# Reading a two-helix binder against a PTS EIIB domain

The target is a PTS EIIB type-3 domain-containing protein from Chloroflexota. EIIB domains belong to the bacterial phosphotransferase system, where they pass a phosphoryl group on toward an incoming sugar.

Target sequence: MRVLIVCSWGMSTSLLVDSMLAAAQERGCELSVEALSAGEYAERVDACDIVLIAPQIRHLRKSIEKLAASAGKPVALIEPFHYATMNGQAVLEQVLSLLPSEGKTAT

The binding site combines loops and helix ends. One side holds Ser8 to Leu15, with Asp18 close by. The middle runs from Pro55 to Leu60, and the far side from Pro80 to Met86. The surface offers serines and exposed backbone for hydrogen bonds, charges at Asp18 and Arg58, and greasy patches around Leu15, Pro80 and Ala84.

The binder is a 78-residue minibinder. Its helix 1 lies along the middle and far side, and its helix 2 covers Ser8 to Leu15.

Starting design: SEEEEEEEEDIKELLEDIKINQYIIDVRIDRLKELIRNGGDDDEYMKKLIKEIEELRKYQEEIKKEYEEKKKKLRKKN

Folding the sequences together gives this model.
């Protein structure tokens, strides 16, 4: 499972990514996570399974979602609380809820 | 006009980004303060946290500047 996180230019998200990778290991889930700026994201969107949007770049959300839709990729906005606390388990749960094979239950 | 409505929406989204980004900064600074009080044994984690906080602050300056520029542009149209 390959996840792209779109974030602000040059921003390091290594603490969140490390937390997500640790949570995936505990679940026995193969995960790769790559954090990219909106400009870099366009080159990589075809090679991912899902796109996550950092919560503080909402002003770019429409353009990010448009490109992901053209590539047939699901998109979610990371919950601000989970991003702020670097809670990789909670962000991984957001990802899994959007994948058709795992989550077809409405909330 | 549609152009004015889109610009007003962009301004609202930037304002929301400013608020959310400040919230993220505040939470991470609180994490850093807690690590310092507890004797901060993980120097690599703290270094990464400090770097990410600084990047968030730089981003805060950028989006505030963009917000003010868009507000000036809208006022000139009016």
């Amino acid at each position: 499972m390959r996840v792209l996180i779109v974030c602000s230019w040059g921003m390091s998200t290594s603490l969140l990514v490390d937390s997500m990778l640790a949570a995936a290991q505990e679940r026995g889930c193969e995960l790769s996570v790559e954090a990219l700026s909106a400009g870099e994201y366009a080159e990589r969107v075809d090679a991912c399974d899902i796109v996550l949007i950092a919560p503080q770049i909402r002003h770019l959300r429409k353009s990010i979602e448009k490109l992901a839709a053209s590539a047939g990729k699901p998109v979610a906005l990371i919950e601000p609380f989970h991003y702020a606390t670097m809670n990789g388990q909670a962000v991984l749960e957001q990802v899994l809820s959007l994948l058709p094979s795992e989550g077809k239950t409405a909330t | 006009s549609e152009e004015e409505e889109e610009e007003e929406e962009d301004i609202k989204e930037l304002l929301e980004d400013i608020k959310i980004n400040q919230y993220i900064i505040d939470v991470r600074i609180d994490r850093l303060k807690e690590l310092i009080r507890n004797g901060g044994d993980d120097d690599e984690y703290m270094k990464k946290l400090i770097k990410e906080i600084e990047e968030l602050r730089k981003y805060q300056e950028e989006i505030k500047k963009e917000y003010e520029e868009k507000k000036k542009k809208l006022r000139k149209k009016n």

The structures and effects described here are computed by a prediction model, not measured, and real binding may differ. Each round tested substitutions on the reference, meaning the best design so far.

## The Ser12–Leu15 stretch and the Ala84 edge

Round 1 combined L14M/E52P/L56I/Y59N, and predicted binding was strongly reduced, so the starting design stayed the reference. In that design, Glu52 on helix 2 hydrogen-bonded to target Ser14 and to the backbone of Ser14 and Leu15. The variant could not be placed reliably, so its contacts can't be compared. Proline tends to disrupt a helix, which makes E52P a likely contributor.

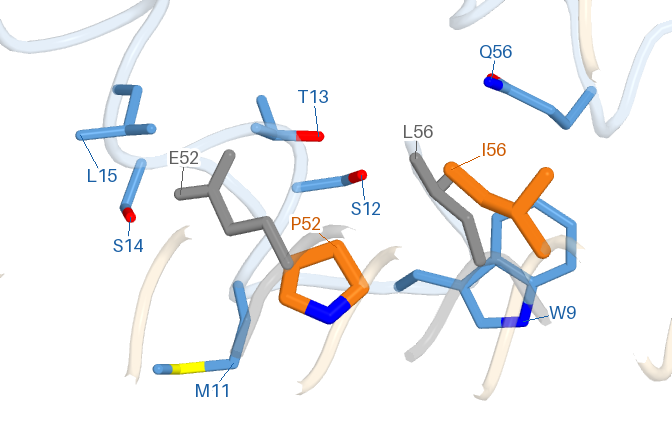
Close-up of E52P and L56I near target residues Met11, Ser12, Ser14 and Leu15, with the old side chains in gray, the new ones in orange and the target in blue. These views use one predicted model apiece and draw its polar contacts as dashes; the text counts only contacts that most of the models share.

Round 2 tried R28Q/R31K/L49F, and predicted binding was reduced; the reference was kept. Arg28 on helix 1 had hydrogen-bonded to the backbone of target Tyr83 and Ala84 and touched Met86. Gln28 kept only the Ala84 bond. Lys31 still bonded to the backbone of Thr85, and Phe49 still covered Leu15 and Met86. The shorter, uncharged side chain at 28 may explain the loss.

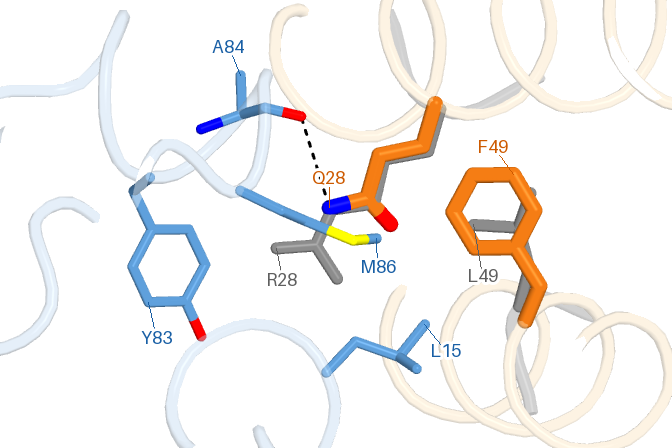
Close-up of R28Q and L49F beside target Leu15, Tyr83, Ala84 and Met86.

## The Gln56–His59 segment

Round 3 brought in D17S/E52Q/E55D/Y59L. Predicted binding was essentially unchanged, and the reference stayed as it was. Asp17, on helix 1, had hydrogen-bonded to target His59 and to the backbone of Arg58 and His59. Ser17 kept those bonds and added one to the backbone of Gln56. On helix 2, Gln52 lost its bonds to Ser14 and Leu15, and Leu59 lost Tyr59's bond to the backbone of Gln56. Gains and losses may have cancelled out.

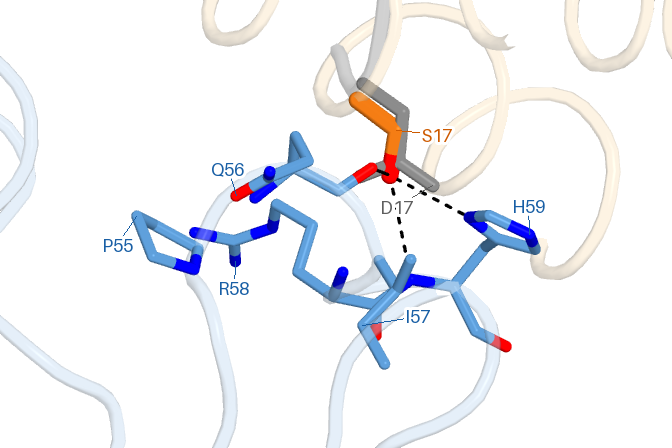
Close-up of D17S near target Gln56, Ile57, Arg58 and His59.

Round 4 tested L14I/I20L/Y23K/K48A. The set is predicted to be damaging, and it was not carried forward. Tyr23 had rested against target Pro80, Phe81 and Ala84, while Lys23 made no steady contact. Ala48 also gave up Lys48's salt bridge with Asp18. Ile14 still touched His59, and Leu20 still covered Pro55 and Gln56. Swapping an aromatic ring for a charge beside a greasy patch is a plausible cause.

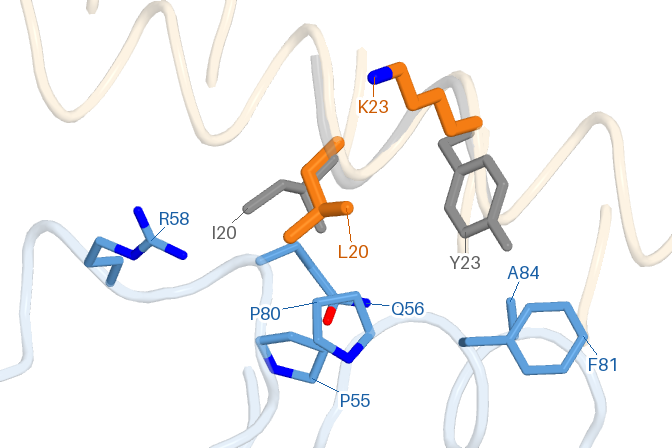
Close-up of I20L and Y23K around target Pro55, Gln56, Pro80, Phe81 and Ala84.

Round 5 joined L14I/D17S/K48R, and predicted binding improved, making this the new reference. Arg48 kept the salt bridge with target Asp18 and added hydrogen bonds to both the side chain and the backbone of target Ser14. Ser17 again bonded to His59 and to the backbone of Gln56, Arg58 and His59, and Ile14 still touched His59. Arginine's extra hydrogen-bonding capacity may have helped, but no single substitution was tested alone.

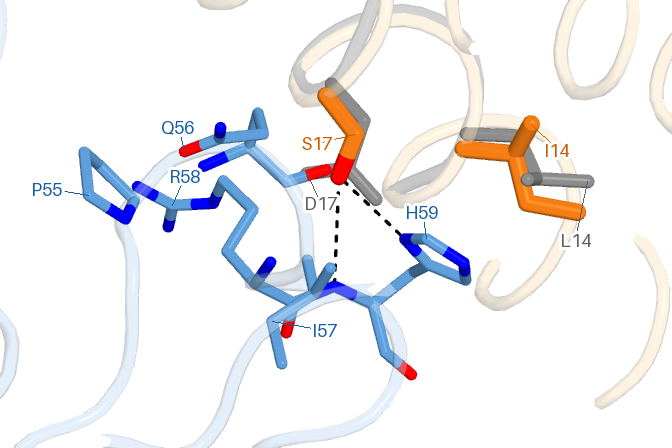
Close-up of D17S and L14I near target Gln56, Ile57, Arg58 and His59.

## Arg28, Glu52 and the residues beside them

Round 6 changed R28K/R48K/E52I/Y59F, and predicted binding dropped sharply. The round 5 design remained the reference. Lys28 kept a bond to the backbone of target Ala84 but lost the one to Tyr83. Lys48 left Ser14 and Asp18 for Met11. Ile52 still touched Ser12 and Leu15 without any hydrogen bonds, and Phe59 lost the bond to the backbone of Gln56. The shared theme is lost polar contact, which probably mattered.

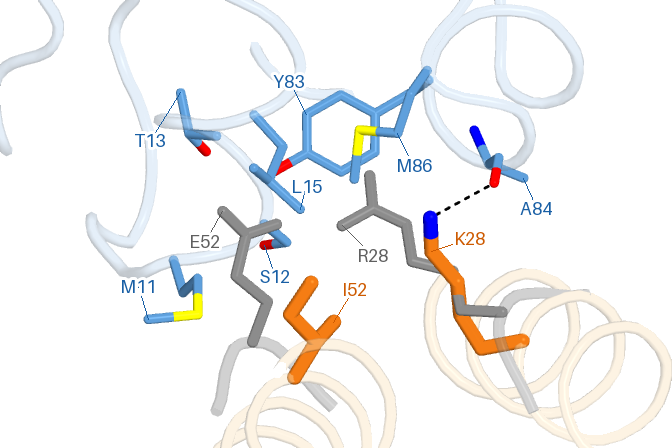
Close-up of E52I and R28K near target Ser12, Leu15, Tyr83, Ala84 and Met86.

Round 7 put together S17P/Y45F/R48K, which is predicted to be severely damaging, so the reference stood. Pro17 touched target His59 but lost every hydrogen bond Ser17 had made there and to the backbone of Gln56 and Arg58. Lys48 kept Asp18 but not Ser14, while Phe45 held Leu15 and reached Met86. Proline's poor fit within a helix is a likely factor.

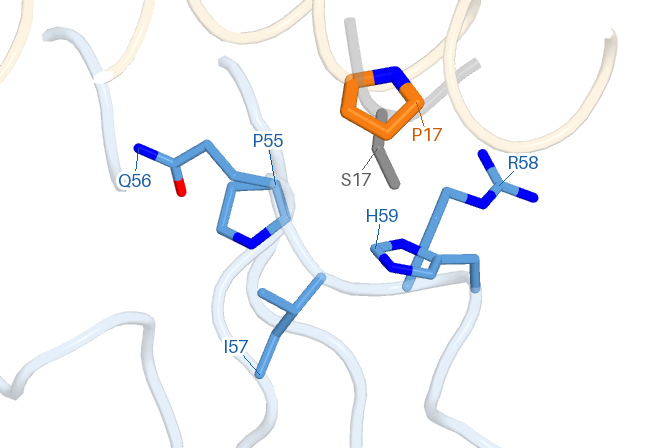
Close-up of S17P near target Gln56, Ile57, Arg58 and His59.

Round 8 made the changes E16D/R28V/E52H/E55Y. Predicted binding was reduced, and none of them was kept. Val28 had only slight contact with target Ala84 and Met86, in place of Arg28's bonds to the backbone of Tyr83 and Ala84. His52 bonded to the backbone of Ser12 but lost Ser14. Tyr55 gained contact with Gly10 and Met11, and residue 16 was marginal either way. Valine's side chain cannot hydrogen-bond, a probable part of the cost.

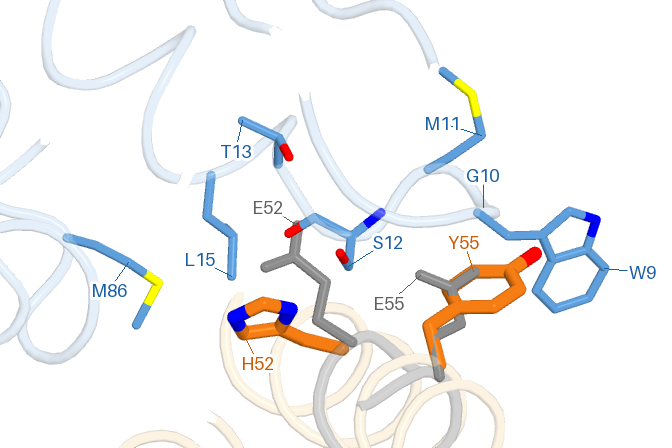
Close-up of E52H and E55Y near target Gly10, Met11, Ser12 and Leu15.

## Around Arg58 and His59

Round 9 introduced E13R/S17A/I24L, and predicted binding was strongly reduced; the reference did not change. Glu13 had formed a salt bridge with target Arg58. Arg13 lost it, keeping only contact with His59. Ala17 lost all of Ser17's hydrogen bonds, while Leu24 kept Ile24's contacts with Gln56, Tyr83 and Ala84. Placing a positive charge near Arg58 was probably unfavorable.

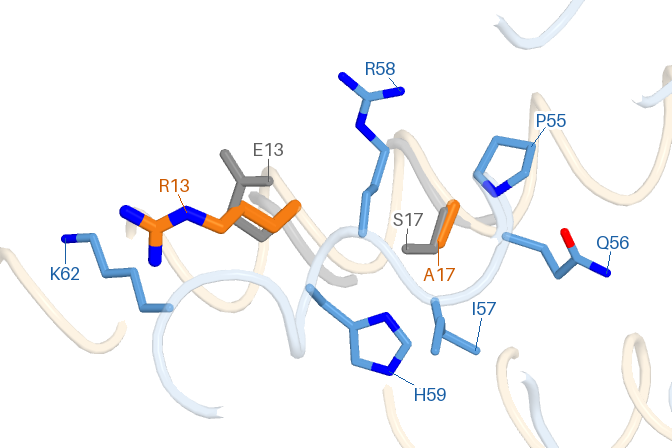
Close-up of S17A and E13R near target Gln56, Arg58 and His59.

Round 10 tried I14V/I24L/R48K/Y59Q, and predicted binding came out reduced, leaving the reference in place. Gln59 touched target Ser8 but lost Tyr59's contacts with Met11 and Gln56, including the bond to the backbone of Gln56. Lys48 again lost Ser14. Val14 and Leu24 kept their neighbors. Losing an aromatic ring at 59 may be part of the reason.

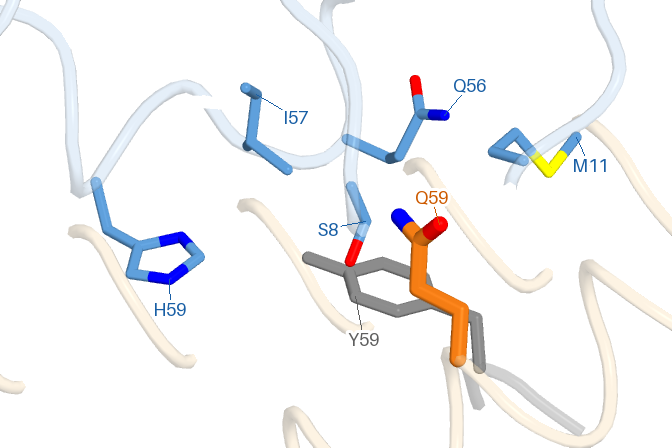
Close-up of Y59Q near target Ser8, Met11, Gln56 and Ile57.

Round 11 assembled E13W/S17N/Y23A/Y45W. This is predicted to be highly damaging, and the reference was retained. Trp13 touched target Arg58 and His59 but had no salt bridge. Asn17 kept its bonds to His59 and the backbone of Gln56, losing those to the backbone of Arg58 and His59. Ala23 made no steady contact, and Trp45 touched Leu15 and Met86. Alanine is probably too small to replace Tyr23 at the greasy patch.

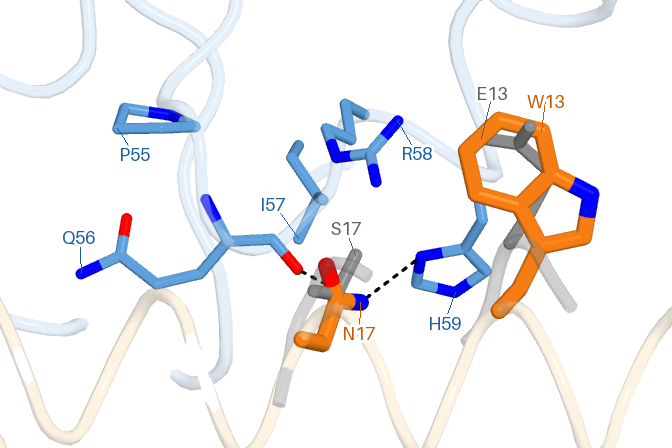
Close-up of S17N and E13W near target Gln56, Arg58 and His59.

## From Trp9 across to Pro80

Round 12 combined E16Q/E52I/E55Y/L56V, with predicted binding reduced and the reference kept. Ile52 still touched target Ser12 and Leu15, but the hydrogen bonds to Ser12, Ser14 and the nearby backbone were gone. Tyr55 reached Trp9 and Met11 while giving up Glu55's bond to the backbone of Ser12. The smaller Val56 lost Met11. A nonpolar side chain at 52 leaves the polar serines unpaired, a likely drawback.

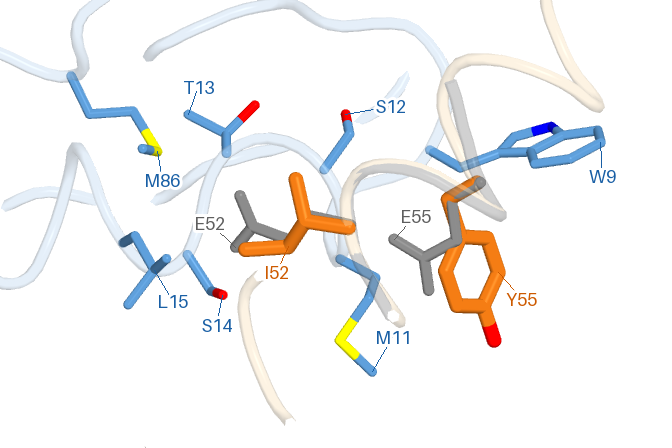
Close-up of E52I and E55Y near target Trp9, Met11, Ser12, Ser14 and Leu15.

Round 13 examined I20W/V27I/R28V, and predicted binding fell steeply; nothing was carried forward. Trp20 kept target Pro55 and Pro80 but lost Gln56 and Arg58. Ile27 still touched Ala84, whereas Val28 made no steady contact. Tryptophan's bulk and the missing Arg28 bonds may both have contributed.

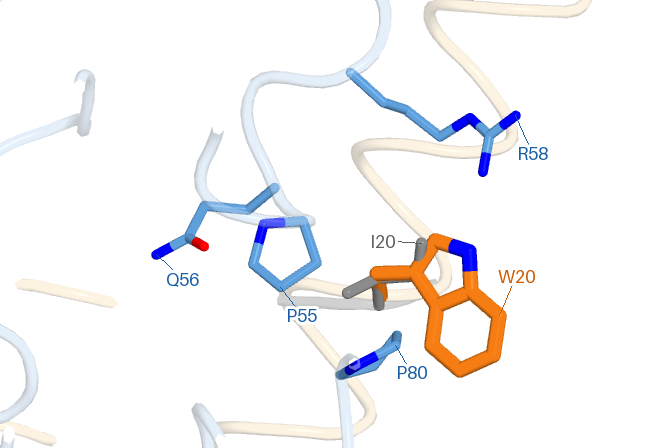
Close-up of I20W near target Pro55, Gln56, Arg58 and Pro80.

Round 14 added D10Y/K58A/E62R/E66L. Predicted binding improved, and this design became the reference. None of the original residues had steady contact with the target. Tyr10 settled against His59, and Arg62 touched Trp9 and hydrogen-bonded to Ser8 and the backbone of Trp9. Leu66 met His59 only slightly, and Ala58 stayed clear. The new polar contacts of Arg62 are a plausible source of the gain, though the set was never separated.

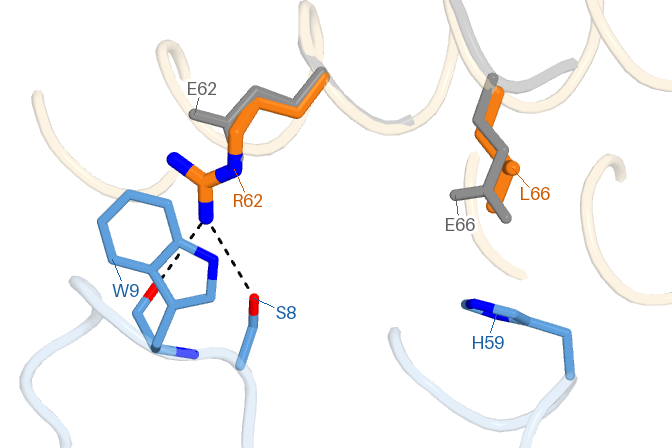
Close-up of E62R and E66L near target Ser8, Trp9 and His59.

## The Ala84–Thr85 edge and Tyr59

Round 15 tested V27Y/R28Q/R31F/E55D, and predicted binding was strongly reduced, so the round 14 design stayed the reference. Val27 had touched target Ala84 and Thr85, next to Arg28's bonds to the backbone of Tyr83 and Ala84. With no reliable placement for the variant, the new contacts are unknown. Tyrosine's greater size at 27 is one possible problem.

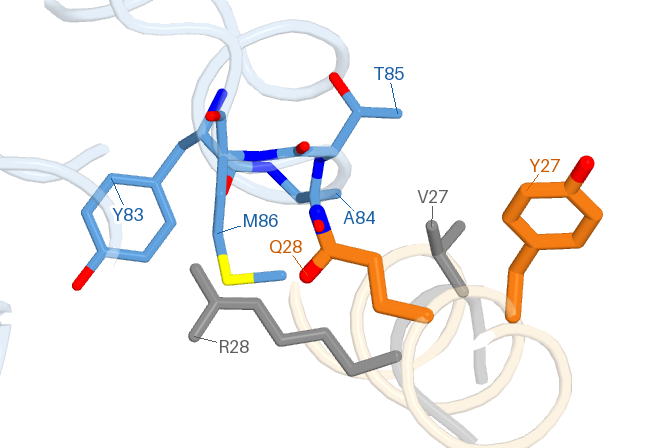
Close-up of R28Q and V27Y, laid onto the earlier design's pose, near target Tyr83, Ala84, Thr85 and Met86.

Round 16 paired V27Y/R31F with Y59L and is likewise predicted to be severely damaging; the reference was unchanged. Tyr59 had touched target Ser8, Met11 and Gln56 and bonded to the backbone of Gln56. This variant could not be placed reliably either, so the contacts do not settle the cause. Bulk at 27 remains a possibility.

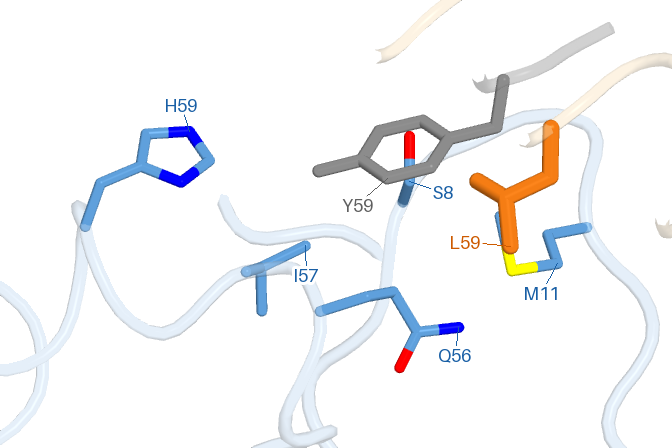
Close-up of Y59L, laid onto the earlier design's pose, near target Ser8, Met11, Gln56 and Ile57.

Round 17 used E4L/R28Q/R48Q/Y59L. Predicted binding was again far lower, and the reference held. Gln28 bonded to target Ser12 instead of the backbone of Tyr83 and Ala84. Gln48 lost Ser14, Leu15 and Asp18, and Leu59 kept only Gln56. Residue 4 had no steady contact before or after. Removing the positive charge at 48 costs the salt bridge with Asp18, a likely contributor.

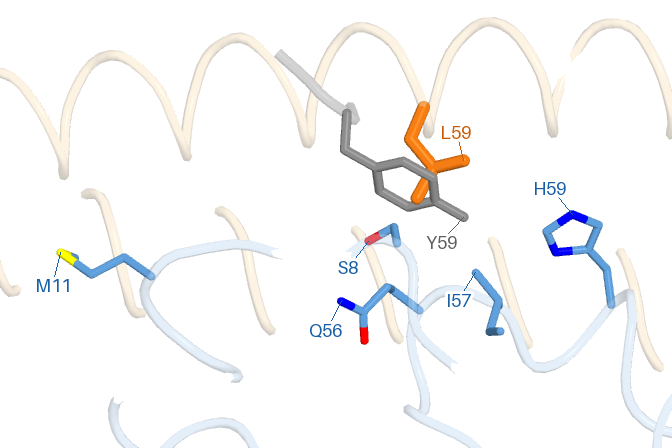
Close-up of Y59L near target Ser8, Met11, Gln56 and Ile57.

The best design overall was the one from round 14, with predicted binding improved over the start. It carries D10Y/L14I/D17S/K48R/K58A/E62R/E66L.

Final design: SEEEEEEEEYIKEILESIKINQYIIDVRIDRLKELIRNGGDDDEYMKRLIKEIEELRAYQERIKKLYEEKKKKLRKKN

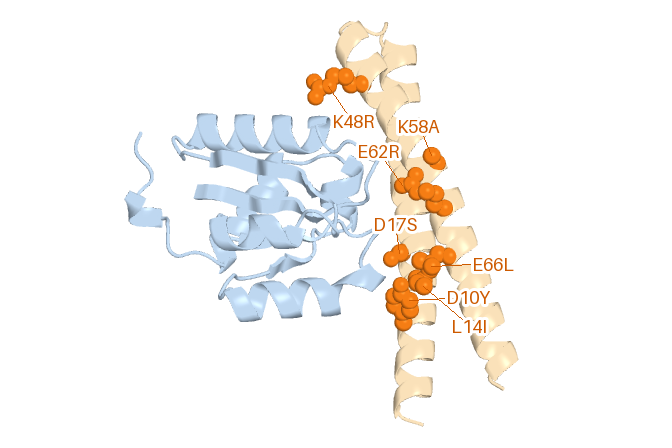
The whole final complex, with the target in pale blue, the binder in pale orange and the side chains that differ from the start as orange spheres.

## What this target wants from a binder

The substitutions came in groups, so these lessons are what the predictions favor, not proven effects of single residues.

On helix 1, the predictions favor a negative charge at 13 to pair with target Arg58, and a small polar residue at 17. Serine at 17 came in with one design predicted to be unchanged and one predicted to be improved, while proline, alanine and asparagine appeared only in designs predicted to be much weaker. Position 23 favors an aromatic ring against Pro80 and Ala84; lysine and alanine both lost that contact. Position 28 favors arginine for the backbone of Tyr83 and Ala84, since glutamine, lysine and valine appeared only in designs whose predicted binding was reduced. Position 27 seems best left as valine.

On helix 2, arginine at 48 suits Ser14 and Asp18 together. Glutamate at 52 serves the serines; glutamine was predicted to be tolerated once, but isoleucine, histidine and proline appeared only in designs predicted to be weaker. Tyrosine is the safer choice at 59, although leucine was predicted to be tolerated once. Arginine at 62 is promising near Ser8 and Trp9, as is tyrosine at 10 beside His59.

What to avoid follows from this: proline within either helix, a positive charge at 13, and nonpolar replacements where a side chain hydrogen-bonds to the target. Touching the surface is not enough here, because several variants predicted to be weaker kept their greasy contacts and lost their polar ones.